# Substitutions in an antibody Fv against a PbsX family regulator

The target was a PbsX family transcriptional regulator from Bifidobacterium, possibly a single domain of the full protein. Its binding site comprised a short helical stretch and the flanking loops.

Target sequence: MSIKSERVRKGLTQQQLADKVPSMTRGRIAAYETGAIDVGNMTLDMALRFLEAFGRKALARQVRAVLIESPEGSKENDAK

Starting Fv: VH: QITLKESGPTLVKPTQTLTLTCTVSGFSLTFYRVHWIRQPPGKALEWLGVIKWDGDKNYNAAFMSRLTITKDNSKNQVVLTMNNMDPVDTATYYCARGLGESQALAYWGQGTLVTVSS VL: DIQMTQSPSSLSASVGDRVTITCKASQDVDYLVAWYQQKPGKAPKLLIYDASSRATGVPDRFSGSGYGTDFTFTISSLQPEDIATYFCQQKLGFPFTFGQGTKLEIK

Folding the sequences together gives this model.
Amino acid sequence: MSIKSERVRKGLTQQQLADKVPSMTRGRIAAYETGAIDVGNMTLDMALRFLEAFGRKALARQVRAVLIESPEGSKENDAK
Amino acid sequence: QITLKESGPTLVKPTQTLTLTCTVSGFSLTFYRVHWIRQPPGKALEWLGVIKWDGDKNYNAAFMSRLTITKDNSKNQVVLTMNNMDPVDTATYYCARGLGESQALAYWGQGTLVTVSS
Amino acid sequence: DIQMTQSPSSLSASVGDRVTITCKASQDVDYLVAWYQQKPGKAPKLLIYDASSRATGVPDRFSGSGYGTDFTFTISSLQPEDIATYFCQQKLGFPFTFGQGTKLEIK
């Protein structure tokens, strides 16, 4: 799975994907897709923005809950 | 402290194979890429290729037929092999690490001059 | 391959001068350009990445700007230690390619 394969699967042009990600450009999308930008060093925030742009909001929330939420936030959720 | 250091022969005869080793410290090859770049005396820098965290590579097509980049994650070593050396391949050879995502080359080895003499 | 053409090829200026070097890409490279400083016998040093972002520890007098094909690198007030060759580089795509360099000398 890659940014390119997911973009193509969703029927998006590079510009259309760039429009869905804040502060993104088509050129930067192209660089992600060729590997000129190192996806493996992507910030968590950027990774979550890509997941949301691909319609994977539930996955983005799960990642946030595991990696970002404090234990006290988790306890509050459990109590409900 | 992030460091990279190139080592290997400084003199190679035409048609011979060059092998250079980049020894890295202060970061893991299981996460960061290493690039190879060369500079002929008095000329522009030439990007040769990159090896990624998983061992995948991109090569400059101009060198691809005779260029191989490999690594040993446990030894912190990245190895450049270039076959069929010619006097025009005389250059200072560098290994470098990108600046995270952007891959601007933020960390460079000191470089090693390789002379190909007929 | 994307060509990067620098101008001028050499430049002589006085301490305190504003120095400007330009780089033109043969095709649109977005903002994916870096600038390096190289002193004789030394490895290049990254100064600017992504057209305008200063690398860690780089003094404020160094700046960059541009988008698309036309890029500018500026030293606002030249210092004696800035004698070097300066290179632009595109990183939109492989192979990464460098400008031919601008040799900067102090009068």

Residues are numbered sequentially along each chain, not by an antibody scheme. All structures and outcomes described here were computed from models of the interface, not measured.

The site ran from target Thr25 to Thr43 and included a basic Arg28, an acidic Asp38 and the small residues Gly27, Gly35 and Ala36. VL lay mainly against the earlier part of this segment and VH against the later part. The starting Fv was the first running best.

## Round 1: VL Lys91 to Ile

Changing VL Lys91 to Ile in CDR-L3 was predicted to be helpful. Both side chains only grazed target Ala36, and VH Gln103 lost its packing against target Asp38, so the contacts did not explain the gain. The position may simply have suited an uncharged residue. Ile91 was carried forward.

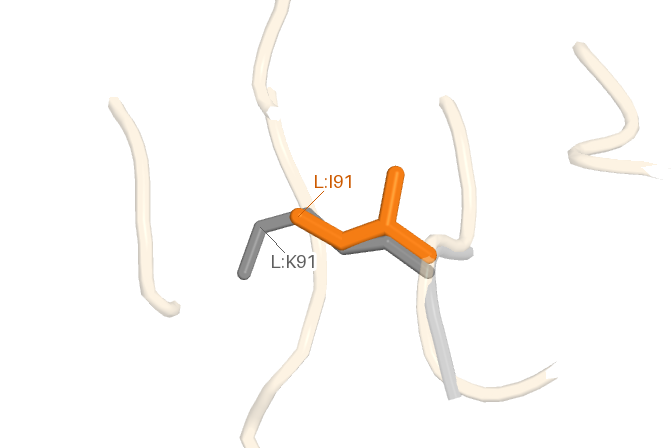
VL Lys91 to Ile, with the old side chain gray and the new one orange; target residues, blue in other close-ups, are too distant to appear. Only one of the repeated predictions is pictured each time, with dashes for its possible hydrogen bonds; the text goes by what most predictions agree on, which may be fewer bonds.

## Round 2: VL Phe94 to Ser

The substitution of VL Phe94 to Ser in CDR-L3 was predicted to diminish binding sharply. The ring had rested on target Gly35 and Ala36, whereas the serine variant could not be placed reliably. Such small residues leave backbone exposed, and serine was probably too short and polar to cover it. Phe94 stayed.

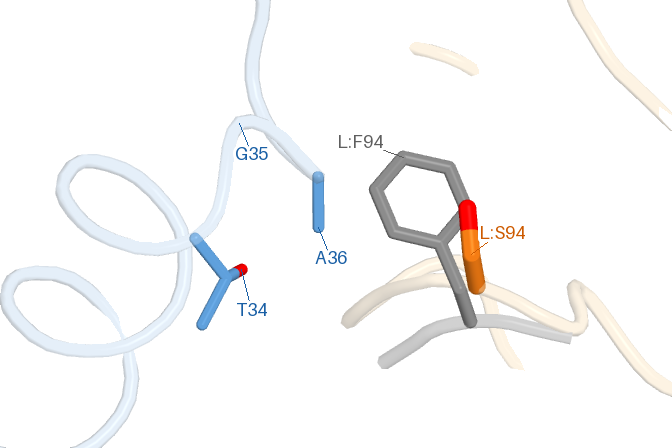
VL Phe94 to Ser, overlaid on the earlier design's pose, with target Thr34, Gly35 and Ala36.

## Round 3: VH Trp53 to Arg

In CDR-H2, VH Trp53 to Arg was expected to enhance affinity. Tryptophan had made no consistent contact, but arginine formed a salt bridge with target Asp38 and lay against Gly40. A long, positive side chain plausibly suited this acidic spot, which VH Arg33 already engaged. Arg53 joined the running best.

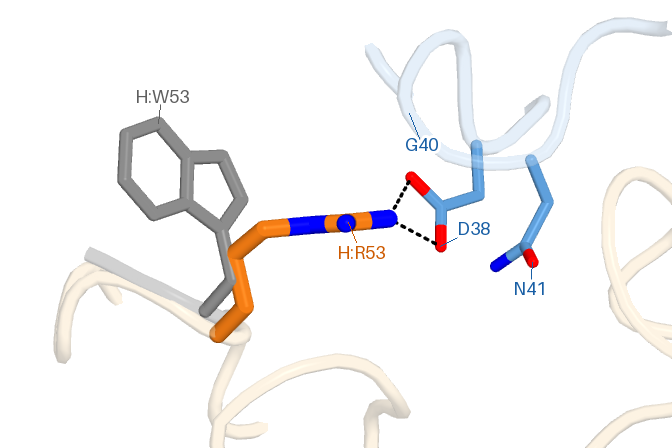
VH Trp53 to Arg beside target Asp38, Gly40 and Asn41.

## Round 4: VH Glu101 to Phe

VH Glu101 to Phe, in CDR-H3, was computed to be highly unfavorable. Glutamate had made a salt bridge to target Arg28, a hydrogen bond to Tyr32 and a backbone-to-backbone hydrogen bond with Asp38, while packing against target Tyr32, Ile37, Asn41 and Met42. Phenylalanine, which cannot reproduce a carboxylate's polar bonds, gave no dependable model of the complex. Glu101 was kept.

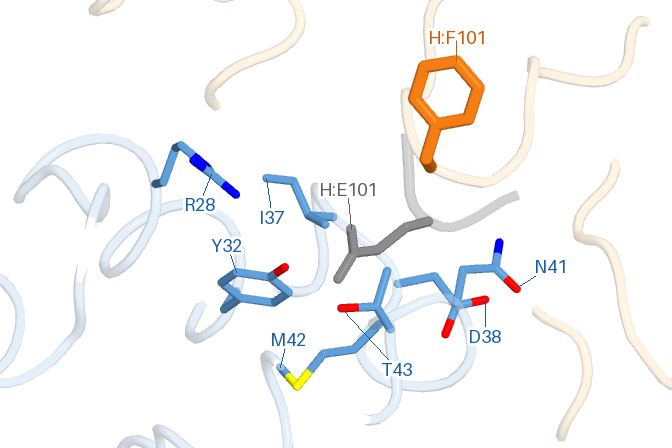
VH Glu101 to Phe among target Arg28, Tyr32, Ile37, Asp38, Asn41 and Met42.

## Round 5: VL Phe94 to His

Replacing VL Phe94 with His was predicted to be harmful. Histidine only brushed target Gly35 and Ala36, where phenylalanine had packed. Its smaller, more polar ring cost less than serine had, suggesting that this patch rewarded broad nonpolar coverage. The running best was unchanged.

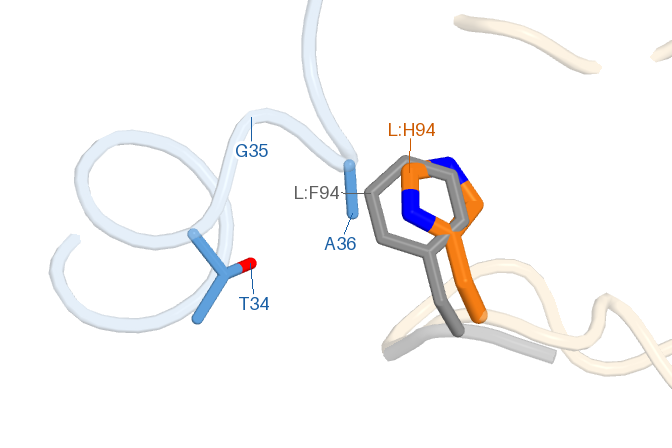
VL Phe94 to His near target Thr34, Gly35 and Ala36.

## Round 6: VH Glu101 to Arg

VH Glu101 to Arg was expected to reduce affinity greatly. Of glutamate's contacts, only packing against target Asn41 remained, and the reversed charge was presumably repelled by target Arg28. The VH Gly100 backbone gained a hydrogen bond to target Asn41, but VL Asp30 lost its hold on target Thr25 and Gly27. The substitution was dropped.

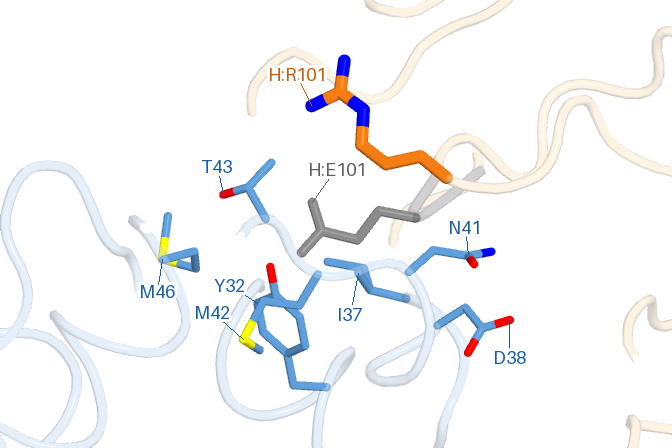
VH Glu101 to Arg with target Tyr32, Ile37, Asp38, Asn41 and Met42.

## Round 7: VH Glu101 to Ala

Trimming VH Glu101 to Ala was computed to be unfavorable. The side-chain contacts vanished, but the backbone hydrogen bond with target Asp38 survived. That bond may explain why alanine cost less than phenylalanine or arginine. Glutamate remained in place.

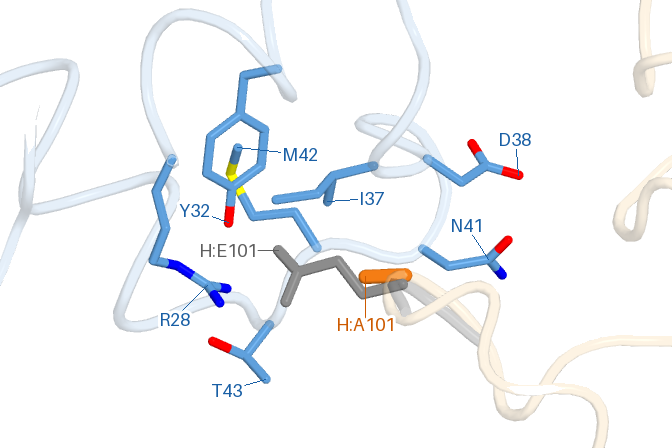
VH Glu101 to Ala near target Arg28, Tyr32, Ile37 and Asp38.

## Round 8: VH Glu101 to Gln

The change of VH Glu101 to Gln was predicted to be very harmful. Glutamine has nearly the same shape but no charge, and it retained only the packing against target Asn41. As with arginine, the VH Gly100 backbone bonded to that asparagine. Shape alone seemed insufficient to seat the loop, and the variant was set aside.

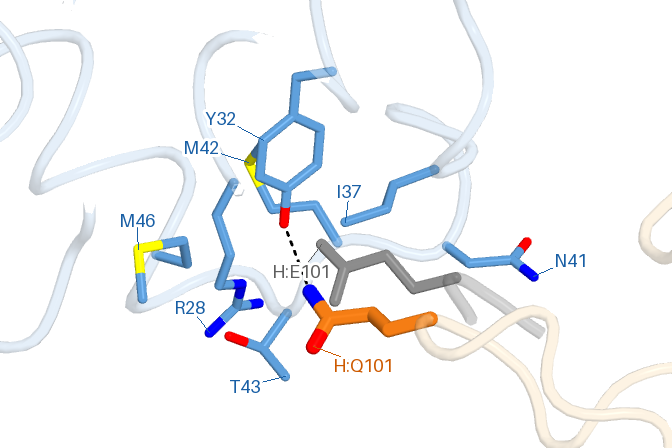
VH Glu101 to Gln beside target Arg28, Tyr32, Ile37 and Asn41.

## Round 9: VH Glu101 to Gly

VH Glu101 to Gly was predicted to diminish binding severely. With the side chain gone, no trustworthy bound arrangement emerged. Glycine fared worse than alanine, perhaps because its flexibility also unsettled the backbone that had paired with target Asp38. The running best stood.

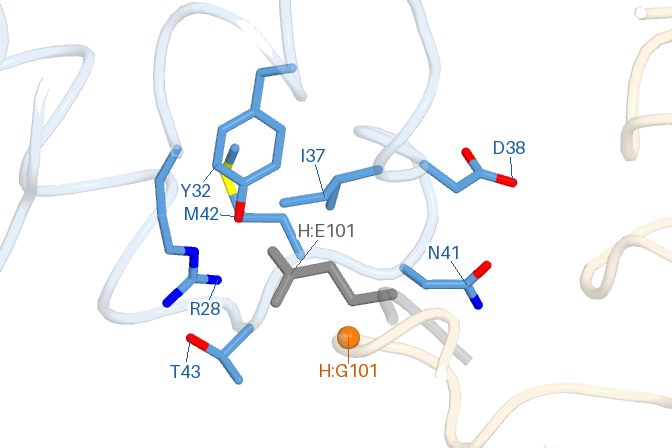
VH Glu101 to Gly with target Arg28, Tyr32, Asp38 and Asn41.

## Round 10: VL Ile91 to Glu

Exchanging VL Ile91 for Glu was expected to reduce affinity. Contact with target Ala36 was marginal before and after, offering no explanation. Since isoleucine outperformed both lysine and glutamate, the surroundings may have disfavored charge of either sign. Ile91 was retained.

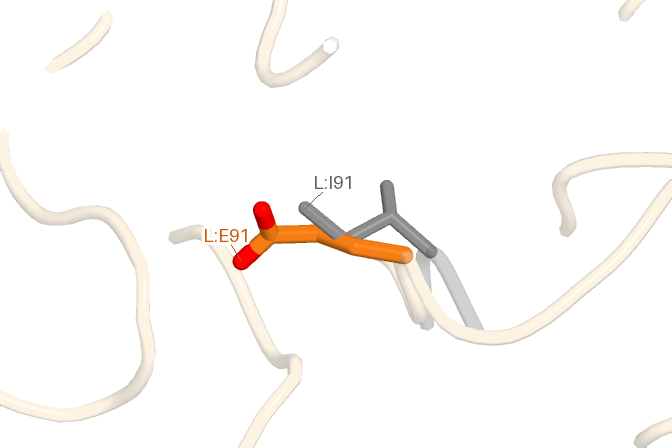
VL Ile91 to Glu, with no target residue near enough to be drawn.

## Round 11: VH Glu101 to Asp

Shortening VH Glu101 to Asp was computed to be strongly unfavorable. Aspartate kept the salt bridge to target Arg28, the hydrogen bond to Tyr32 and the packing against Ile37, and VL Tyr31 newly touched target Thr25. However, the backbone bond with target Asp38 disappeared, as did packing against Tyr32, Asn41 and Met42. The shorter acid may have reached its partners only by pulling the loop out of position. It was not adopted.

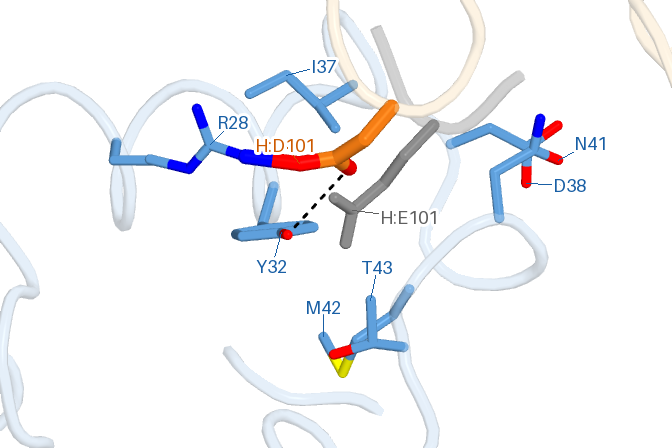
VH Glu101 to Asp among target Arg28, Tyr32, Ile37, Asp38, Asn41 and Met42.

## Round 12: VL Phe96 to Asp

In CDR-L3, VL Phe96 to Asp was predicted to be severely harmful. Phenylalanine had leaned on target Ala36, while aspartate found no lasting contact. A short, charged group was probably a poor partner for alanine's methyl group. Phe96 stayed.

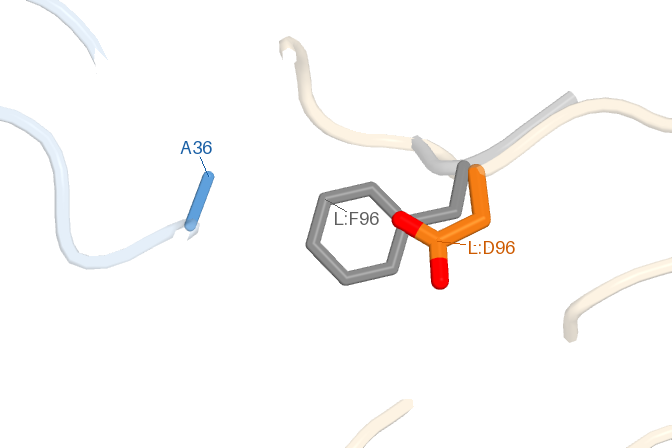
VL Phe96 to Asp beside target Ala36.

## Round 13: VH Gln103 to Met

VH Gln103 to Met, in CDR-H3, was expected to reduce affinity steeply. Glutamine had only skimmed target Ala36 and Asp38. Methionine packed against target Ile37, but VH Glu101 lost its backbone bond with target Asp38 and its contact with Asn41. The new packing apparently came at the expense of more valuable interactions nearby, and Gln103 was kept.

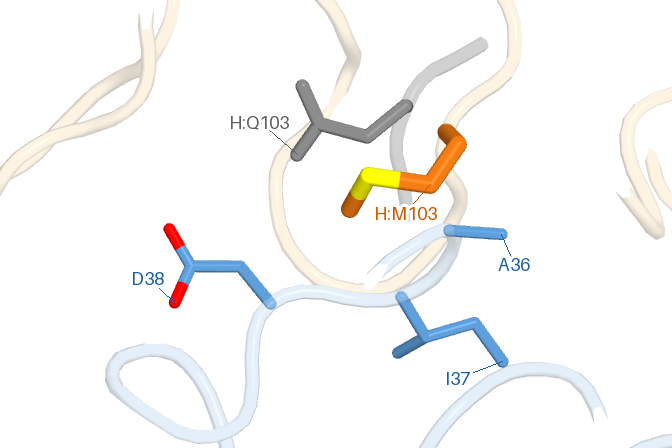
VH Gln103 to Met near target Ala36, Ile37 and Asp38.

## Round 14: VL Leu92 to Phe

Changing VL Leu92 to Phe in CDR-L3 was predicted to boost binding. Leucine had rested on target Gly27, and phenylalanine extended that contact to Ala30, about a helical turn away. Covering these small residues with a flat ring seemingly outweighed the loss of packing between VL Asp30 and target Thr25. Phe92 entered the running best.

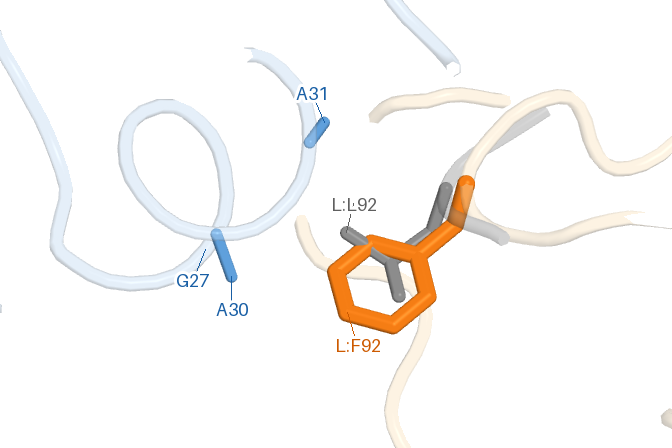
VL Leu92 to Phe with target Gly27, Ala30 and Ala31.

## Round 15: VH Glu101 to Phe

Repeated with VL Phe92 present, VH Glu101 to Phe was again computed to be highly unfavorable. Once more the Fv could not be positioned with confidence. The added VL packing evidently did not make up for glutamate's bonds to target Arg28, Tyr32 and Asp38, and Glu101 remained.

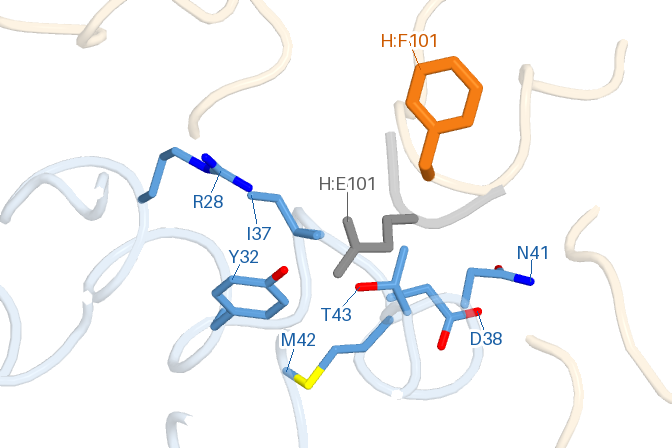
VH Glu101 to Phe beside target Arg28, Tyr32, Ile37 and Asp38.

## Round 16: VL Asp28 to Gln

VL Asp28 to Gln, in CDR-L1, was predicted to be harmless but brought no clear gain. Neither residue engaged the target consistently, which fitted a position outside the working interface. The running best kept Asp28.

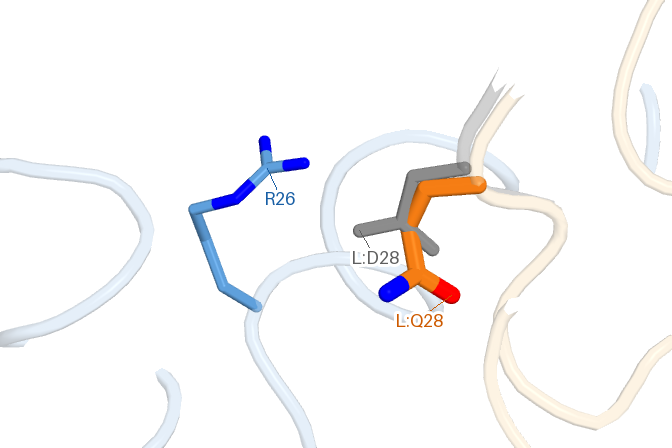
VL Asp28 to Gln near target Arg26.

## The resulting design and what the target favored

The best design overall combined VL Lys91 to Ile, VH Trp53 to Arg and VL Leu92 to Phe. It was predicted to bind far better than the starting Fv, with a confidently modelled interface.

Final Fv: VH: QITLKESGPTLVKPTQTLTLTCTVSGFSLTFYRVHWIRQPPGKALEWLGVIKRDGDKNYNAAFMSRLTITKDNSKNQVVLTMNNMDPVDTATYYCARGLGESQALAYWGQGTLVTVSS VL: DIQMTQSPSSLSASVGDRVTITCKASQDVDYLVAWYQQKPGKAPKLLIYDASSRATGVPDRFSGSGYGTDFTFTISSLQPEDIATYFCQQIFGFPFTFGQGTKLEIK

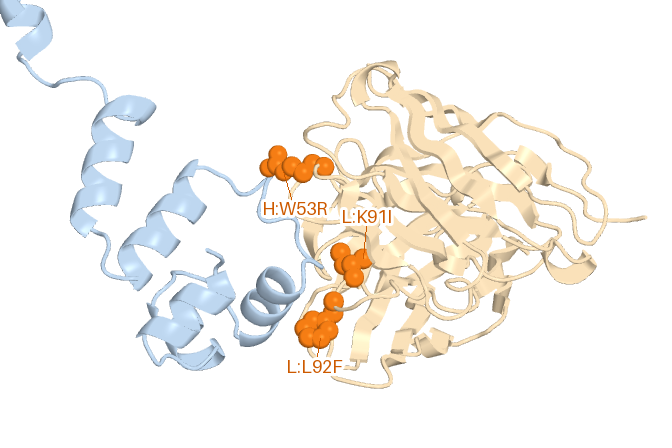
The whole final complex, with the target pale blue, the binder pale orange and the side chains that differ from the start as orange spheres.

The predictions favored glutamate at VH 101 over every alternative tried, apparently because it had both the charge and the length to reach target Arg28 and Tyr32 while its backbone paired with Asp38. They also favored arginine near target Asp38. VH Arg33, never varied, held a salt bridge there, although VH Arg53 retained only its packing against target Gly40 in the final model.

In VL, the predictions favored phenylalanine at 92, 94 and 96, covering the target's glycines and alanines, and nonpolar isoleucine at 91. VL Asp30 and Tyr31 supplied hydrogen bonds to target Thr25 and Arg28, but alternatives were not tested. The choices computed to be unfavorable were smaller polar residues at VL 94 or 96, a charge at VL 91, and changes that replaced VH Glu101 or, like methionine at VH 103, disturbed its contacts.